# Remodelling a nanobody interface on a YafQ-family toxin

Target, a type II toxin-antitoxin system YafQ family toxin from *Pseudomonas* (possibly one domain of it): MAKKPPKQAQNESPDPKRAALPRRVDYTAEFGKSWERHNRAGRSDMKAMREVMTMIWMGQPLPPSYRDHELRGEWEGTRECHVGGDFLLIYQATEREVVFVDLGTHSELFR

Starting binder, a nanobody of 122 residues: QVQLQESGGGSVQAGGSLKLSCAASGRIFVINFMGWFRQAPGQDREFVATISRGGSTKYADSVKGRFTISRDNAKNTGYLQMNSLKPEDTAVYYCAAGYGRRSTSEDLYDYWGQGTQVTVSS

Co-folded model of the target and the binder:
């Protein structure tokens, strides 16, 4: 006796202008350490970082000024974007999930 | 969100070979590094080897030239080929995985397997 596939509840899109649901968010232990270090030091624009993270988390396209792109080599499978100056965010994302991997200056991340 | 399962452990005579496997499931497309650590009775856990998604490797000095870490990204599986085994290699071997860059520090690995015993008799 075969089991029926589970039924998906169809309460999709009650309003076609409603924003898509946010991605599920997680972050690495390294991200947390880097966040605290930069936040405590006070030299990095953590407000801008939160704004970029919110856009990514909400599934919004990033403006071109962030120069969002895929990384290669040891970072393959991640993306980098430029929050401002030499302040970078490294993350992974699918349609439904985001993992914030690390943040910092180019020299801190790629030494 | 990621589960790791080691296999391939067992007993072997000194000079022999074993190949360990680590199968990853769950959100495996976000894993950037896989690594192997080991712990012998009464000792601290120590780094053995690590490999990035792109294939860059690093090894502990005690295993260089004898052990080879590899991974098959299509199968979401990592491997540790262990040749010329010595009694000193006897330990529980743990697979580990993480999102960040390749690391020898266990603090930077977010997921861990249960461990598999390797015993090398003289």
């Amino acid at each position: 006796m075969a089991k029926k596939p589970p039924k998906q509840a169809q309460n999709e899109s009650p309003d076609p202008k409603r924003a898509a649901l946010p991605r599920r968010v997680d972050y690495t232990a390294e991200f947390g350490k880097s966040w605290e270090r930069h936040n405590r030091a006070g030299r990095s624009d953590m407000k801008a970082m939160r704004e970029v993270m919110t856009m990514i988390w909400m599934g919004q396209p990033l403006p071109p000024s962030y120069r969002d792109h895929e990384l290669r080599g040891e970072w393959e499978g991640t993306r980098e974007c430029h929050v401002g100056g030499d302040f970078l965010l490294i993350y992974q994302a699918t349609e439904r999930e985001v993992v914030f991997v690390d943040l910092g200056t180019h020299s801190e991340l790629f030494r | 969100q990621v589960q790791l399962q080691e296999s391939g452990g067992g007993s072997v005579q000194a000079g022999g070979s074993l190949k360990l496997s680590c199968a990853a499931s769950g959100r495996i497309f976000v894993i950037n590094f896989m690594g192997w650590f080991r712990q012998a009775p009464g000792q601290d856990r120590e780094f053995v080897a690590t490999i990035s998604r792109g294939g860059s490797t690093k090894y502990a000095d005690s295993v260089k030239g004898r052990f080879t870490i590899s991974r098959d990204n299509a199968k979401n599986t990592g491997y540790l080929q262990m040749n010329s085994l010595k009694p000193e290699d006897t330990a529980v071997y743990y697979c580990a995985a993480g999102y960040g860059r390749r690391s020898t520090s266990e603090d930077l690995y977010d997921y861990w397997g249960q461990g598999t015993q390797v015993t090398v008799s003289s």

## The site and the starting contacts

YafQ-type toxins are ribonucleases that cut messenger RNA at the ribosome. The structures here are computed, and so are the outcomes: every ranking is a structure prediction model's view of the interface, with no experiment behind it. Residues are numbered sequentially along each chain, not by an antibody scheme.

The target surface combines a helix bearing A29, E30 and K33, a loop running from G73 to G77, strands carrying Q92, A93, E97, V98, V99 and V101, and the C-terminal stretch E108 to R111. It is rich in acidic side chains, with apolar strand residues between them.

In the starting model, the binder's CDR1 places F29 against the target's T94, while V30 contacts Q92 and hydrogen-bonds to it through its own backbone. N32 also hydrogen-bonds to Q92, and R27 sits near the like-charged R24. In CDR2, S52 touches E74. In CDR3, Y99 covers V99 and V101, L108 lies against E30, and R101 rests on W75, hydrogen-bonding to the backbone of L109 despite the nearby positive charge of R111.

## CDR1 and CDR2 around Q92 and E74

The first round makes two mutations, V30→I in CDR1 and R101→G in CDR3. The pair ranks lower than the starting design, which is kept. V30 supplies contacts to Q92, and R101 supplies those to W75 and L109. The model does not place the variant confidently, so its new contacts cannot be read. Glycine has no side chain to replace arginine's, a likely cost, though the round does not separate the two changes.

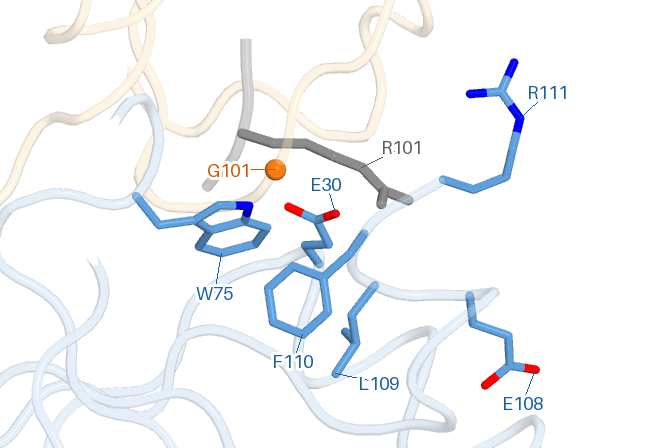
Close-up of R101→G, old side chain gray and new one orange, with target residues E30, W75, E108, L109, F110 and R111 in blue. Throughout, dashed lines are the polar contacts of just the one model drawn; the text counts only contacts that most of the models share.

The next round turns to CDR2 with S52→F and R53→K. Together they are predicted to be harmful, and the starting design stays in place. S52 is a small residue against the target's E74, and R53 has only a marginal contact with E76. Again the variant has no reliable placement. One plausible reason is that a bulky, apolar phenylalanine suits the acidic E74 poorly.

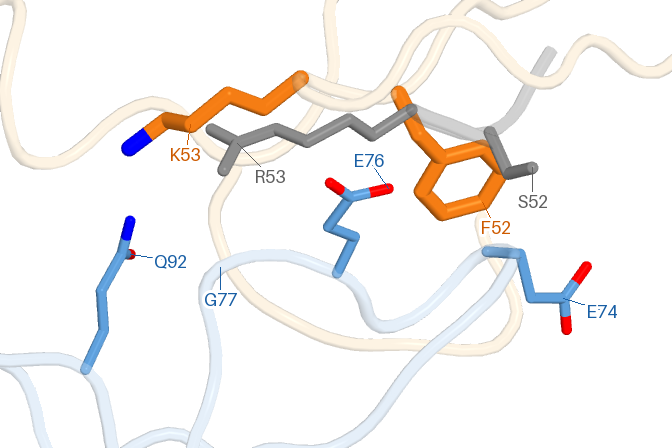
Close-up of S52→F and R53→K with target residues E74, E76, G77 and Q92.

Another round combines V30→I with F33→L, both in CDR1. The pair looks harmless, ranking about level with the best design so far, but it is not adopted. V30 touches Q92, whereas F33 has no steady target contact. The variant's pose is uncertain, but both swaps exchange one apolar side chain for another, which may be why little changes.

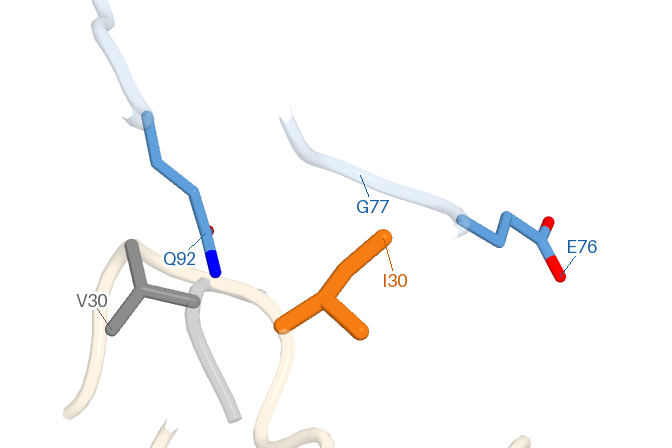
Close-up of V30→I with target residues E76, G77 and Q92.

Three mutations follow: F33→Y in CDR1, with R53→G and S56→A in CDR2. The set underperforms in silico and is dropped. None of the three original residues has a strong contact: F33 has no steady one, R53 only grazes E76, and S56 only grazes E74. With no dependable pose for the variant, the contacts do not explain the drop, and no single mutation can be blamed.

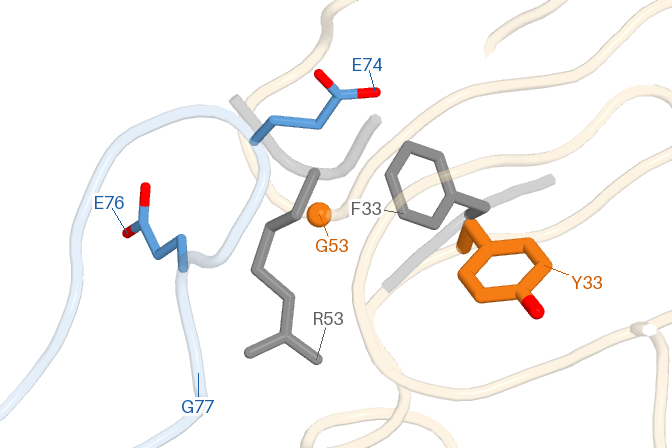
Close-up of F33→Y and R53→G with target residues E74, E76 and G77.

## Position 33 and the acidic neighbourhood

F33→R is now tried alone. It ranks higher and becomes the best design so far. Where F33 had no steady partner, R33 forms a salt bridge with the target's E30, a natural match of opposite charges. Contacts also appear elsewhere: V30 reaches E76, R53 reaches E74, and Y99 reaches Q92.

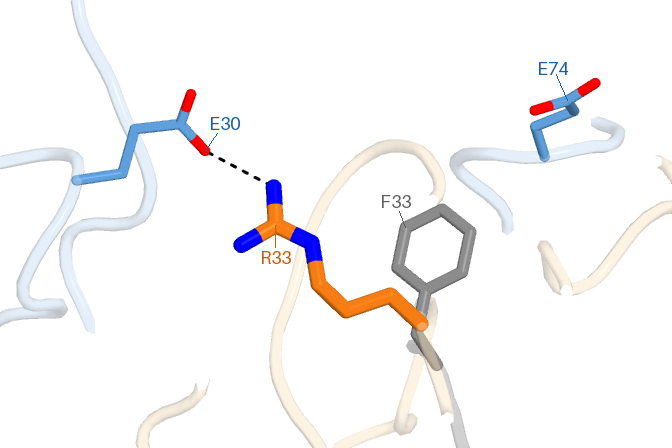
Close-up of F33→R with target residues E30 and E74.

V30→Q, also alone, is expected to reduce affinity, so V30 remains. The valine lies against E76 and G77 while its backbone hydrogen-bonds to Q92. Glutamine keeps the backbone bond but loses the side-chain contacts. R101 gains contact with E74 and R102 a salt bridge to it, yet I28 leaves T94, R53 leaves E74, and N32 loses its hydrogen bond to the E74 backbone. The polar side chain probably fits this spot less well than valine.

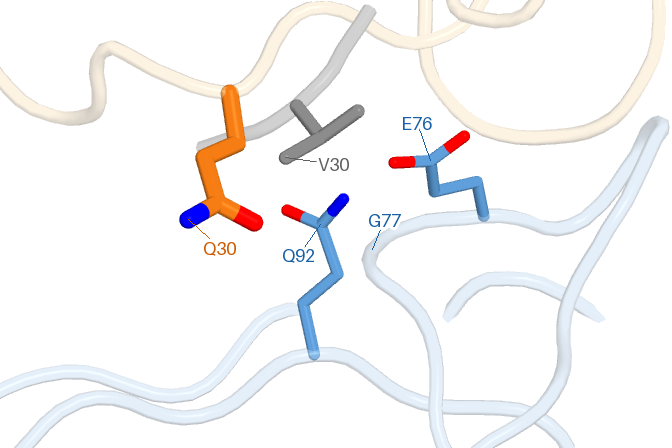
Close-up of V30→Q with target residues E76, G77 and Q92.

The following round pairs S56→R in CDR2 with R101→H in CDR3. It ranks lower, and neither mutation is kept. R56 gains a salt bridge with E74, where serine had only a slight contact. H101 still touches W75, and its backbone hydrogen-bonds to E30, but arginine's side-chain bonds to the backbone of L109 and R111 disappear. N32 also loses its hydrogen bonds to Q92 and to the backbone of E74 and E76. The added charge pair seemingly does not repay these losses.

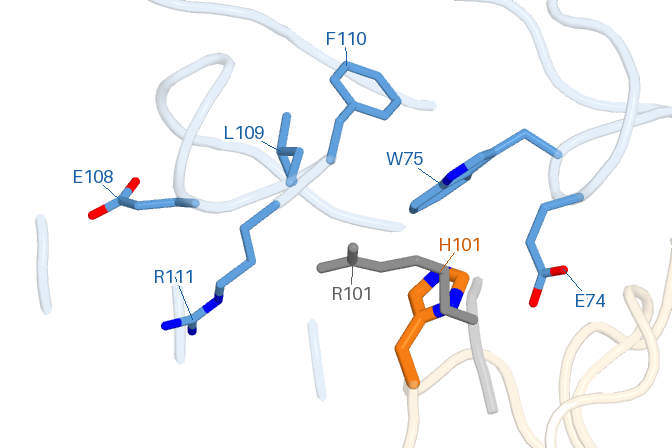
Close-up of R101→H with target residues E74, W75, E108, L109, F110 and R111.

## CDR3 at the A29–K33 helix, and the CDR2 tip

R27→K in CDR1 and L108→W in CDR3 are tested together. The pair is predicted to be harmful and is set aside. K27 contacts E97, and W108 touches K33 as well as the E30 that leucine already met. Meanwhile, N32 loses its hydrogen bonds to Q92 and to the backbone of E74 and E76. Tryptophan's bulk may disturb the surrounding fit, but the lysine could also contribute.

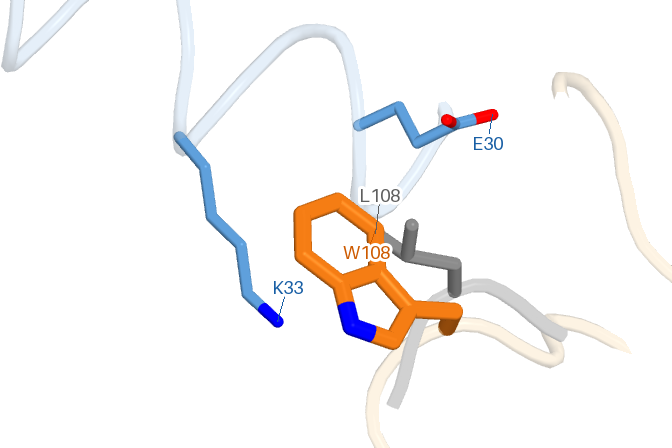
Close-up of L108→W with target residues E30 and K33.

Next come G54→V at the CDR2 tip and L108→I in CDR3. This pair outperforms the best design so far by a large margin in silico, and both mutations are carried forward. G54 has only a glancing contact with E74, while V54 lies against G73 and E74. I108 keeps the contact with E30. R101 gains E74 and moves away from R111, while I28 loses T94. Valine's added apolar surface is a reasonable explanation, though the pair is not separated.

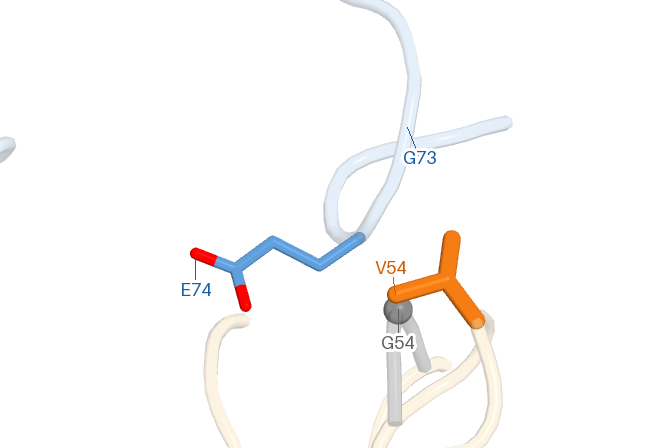
Close-up of G54→V with target residues G73 and E74.

I28→S in CDR1 and R53→Y in CDR2 are then added. The design ranks higher again, and both stay. I28 has no steady target contact, whereas S28 hydrogen-bonds to E97, a polar match. Y53 keeps the contacts with E74 and E76 but gives up arginine's salt bridge with E76. R101 gains a hydrogen bond to the E108 backbone and loses F110; I108 gains K33, and Y99 loses Q92.

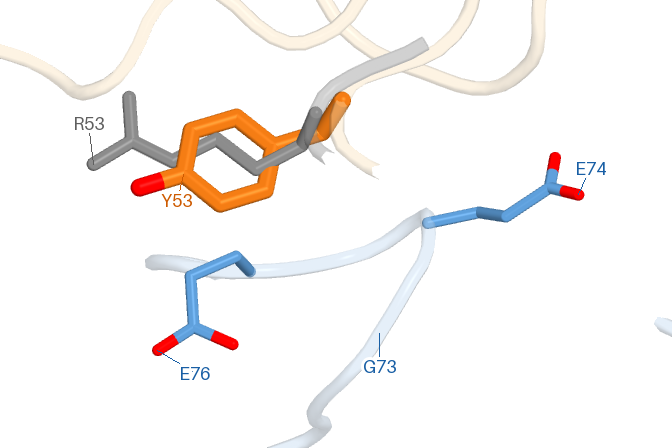
Close-up of R53→Y with target residues G73, E74 and E76.

The next round changes R33→Y in CDR1, and S103→T and I108→L in CDR3. The trio is expected to enhance affinity and becomes the best design so far. Y33 abandons the salt bridge with E30 and finds no steady contact, and position 103 has none before or after. L108 contacts A29 as well as E30 and K33. This broader apolar contact may outweigh the lost charge pair, but the round does not isolate it.

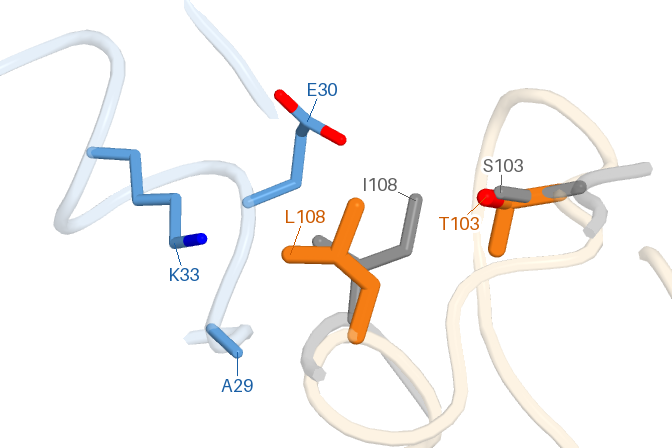
Close-up of I108→L and S103→T with target residues A29, E30 and K33.

## The strand face beneath F29 and Y99

F29→Y in CDR1 is combined with S56→T in CDR2. The pair ranks lower and is not adopted. F29 spans Q92, A93, T94, E97, V98 and V99; Y29 keeps all but A93 and adds a hydrogen bond to the V98 backbone. T56 and S52 both gain hydrogen bonds to E74, while Y53 loses its contact there. Since more is gained than lost, the contacts do not explain this result.

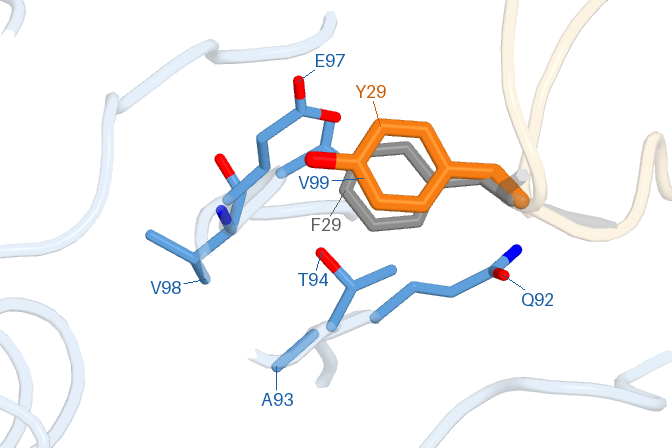
Close-up of F29→Y with target residues Q92, A93, T94, E97, V98 and V99.

In CDR3, Y99→L and G100→L are made together. They are predicted to be strongly harmful, and the best design so far is unchanged. L99 still covers V99 and V101 but loses T28. L100 gains E30 and V101, yet R101 loses both W75 and its hydrogen bond to the L109 backbone, and Y53 loses E74. Placing a bulky leucine beside R101 may displace the arginine.

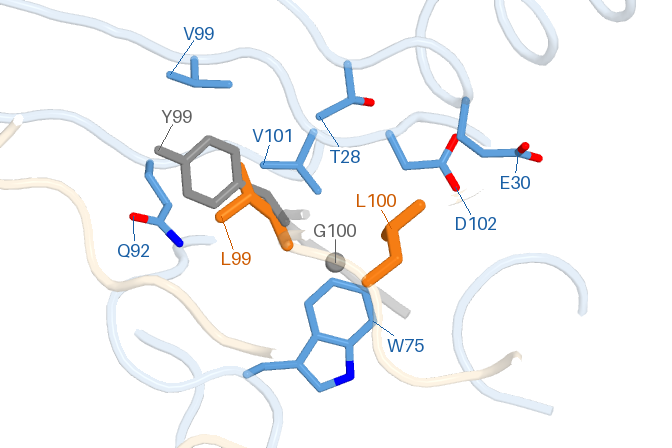
Close-up of Y99→L and G100→L with target residues T28, E30, W75, Q92, V99, V101 and D102.

V30→I returns, now with L108→G. The combination ranks far lower and is rejected. I30 keeps its backbone hydrogen bond but contacts Q92 instead of E76 and G77. G108 loses A29, E30 and K33 altogether. F29 also loses A93 and V98, and N32 its bond to the E74 backbone. Removing leucine's apolar side chain is the likeliest cost, although isoleucine may add to it.

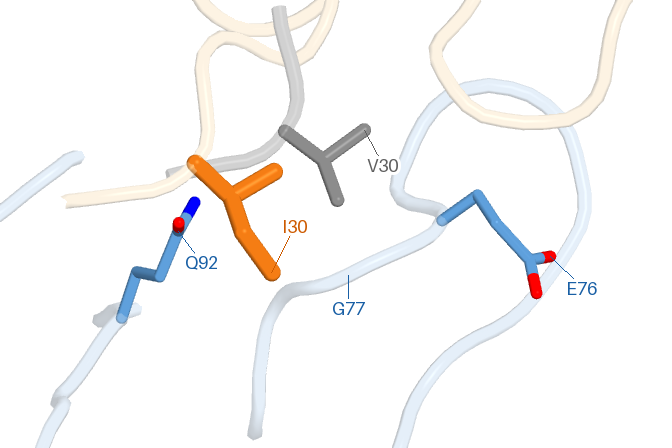
Close-up of V30→I with target residues E76, G77 and Q92.

F29→W, Y53→F and R101→Y are tried as a set. It underperforms by a wide margin in silico, so all three original residues stay. They cover the strand face, the E74–E76 loop, and W75 with the backbone of E108 and L109, respectively. The variant has no trustworthy pose. Losing arginine's charge and reach may matter, but the three effects cannot be separated.

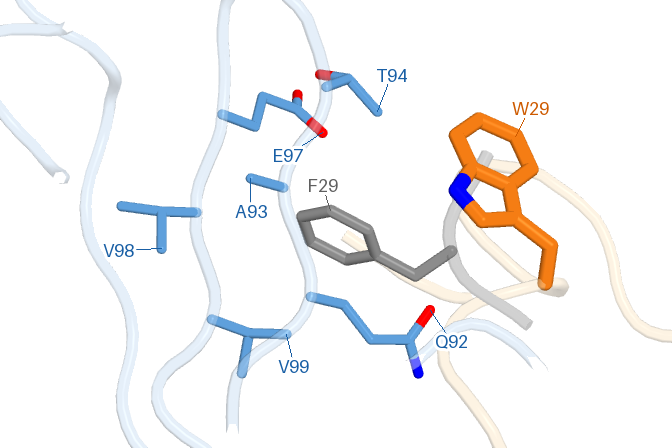
Close-up of F29→W, the variant laid onto the earlier design's pose, with target residues Q92, A93, T94, E97, V98 and V99.

S52→Q in CDR2 is joined by Y99→M and L108→G in CDR3. The trio is expected to reduce affinity and is discarded. Q52 hydrogen-bonds to E74, where S52 made simple contact. M99 keeps V99 and V101 but loses T28, and G108 again touches nothing steadily. N32 loses Q92, and Y53 loses E74. The missing apolar contact at position 108 is a plausible contributor.

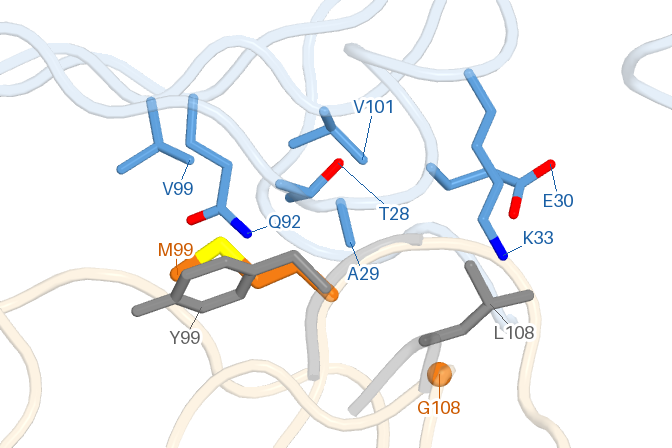
Close-up of Y99→M and L108→G with target residues T28, A29, E30, K33, Q92, V99 and V101.

The best design overall is therefore the one that gained Y33, T103 and L108. It ranks far above the start, and its interface is confidently predicted: QVQLQESGGGSVQAGGSLKLSCAASGRSFVINYMGWFRQAPGQDREFVATISYVGSTKYADSVKGRFTISRDNAKNTGYLQMNSLKPEDTAVYYCAAGYGRRTTSEDLYDYWGQGTQVTVSS

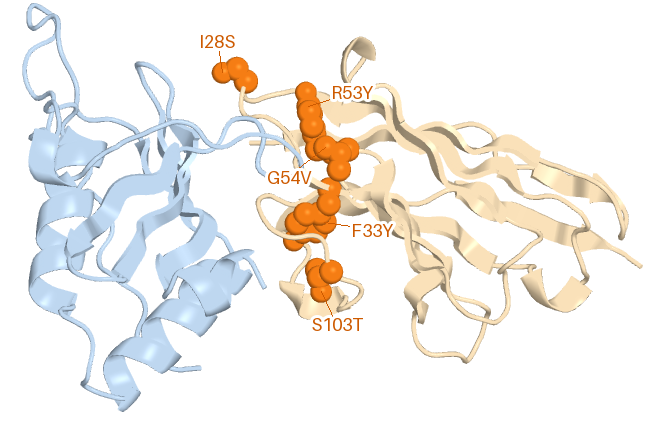
The whole final complex, target pale blue and binder pale orange, with side chains that differ from the start as orange spheres.

## What this target wants from a binder

The predictions favor an apolar aromatic at 29, where phenylalanine spans the target's strand face; tyrosine and tryptophan appear only in losing combinations. At 30 they favor valine: glutamine loses on its own, while isoleucine's effect is unresolved. Position 33 is more open, since arginine helps alone, yet tyrosine later replaces it in a better combination.

Along the E74–E76 loop, the favored set is a small serine at 52, tyrosine at 53 and valine at 54. Serine at 28 adds a polar link to E97. Extra polar or charged contacts with E74 are no guarantee: arginine and threonine at 56 both gain them in designs that rank lower.

In CDR3, leucine at 108 suits the A29–K33 helix. Isoleucine is workable, but glycine, which leaves the patch empty, and bulky tryptophan are best avoided. Arginine at 101 appears valuable for reaching W75 and the backbone of E108 and L109; glycine, histidine and tyrosine there all occur in losing sets. Tyrosine at 99 and glycine at 100 are also the safer choices, though their replacements were never tested alone. N32, never mutated, hydrogen-bonds to Q92 and the loop backbone, and several lower-ranked designs lose some of those bonds, so its surroundings merit protection.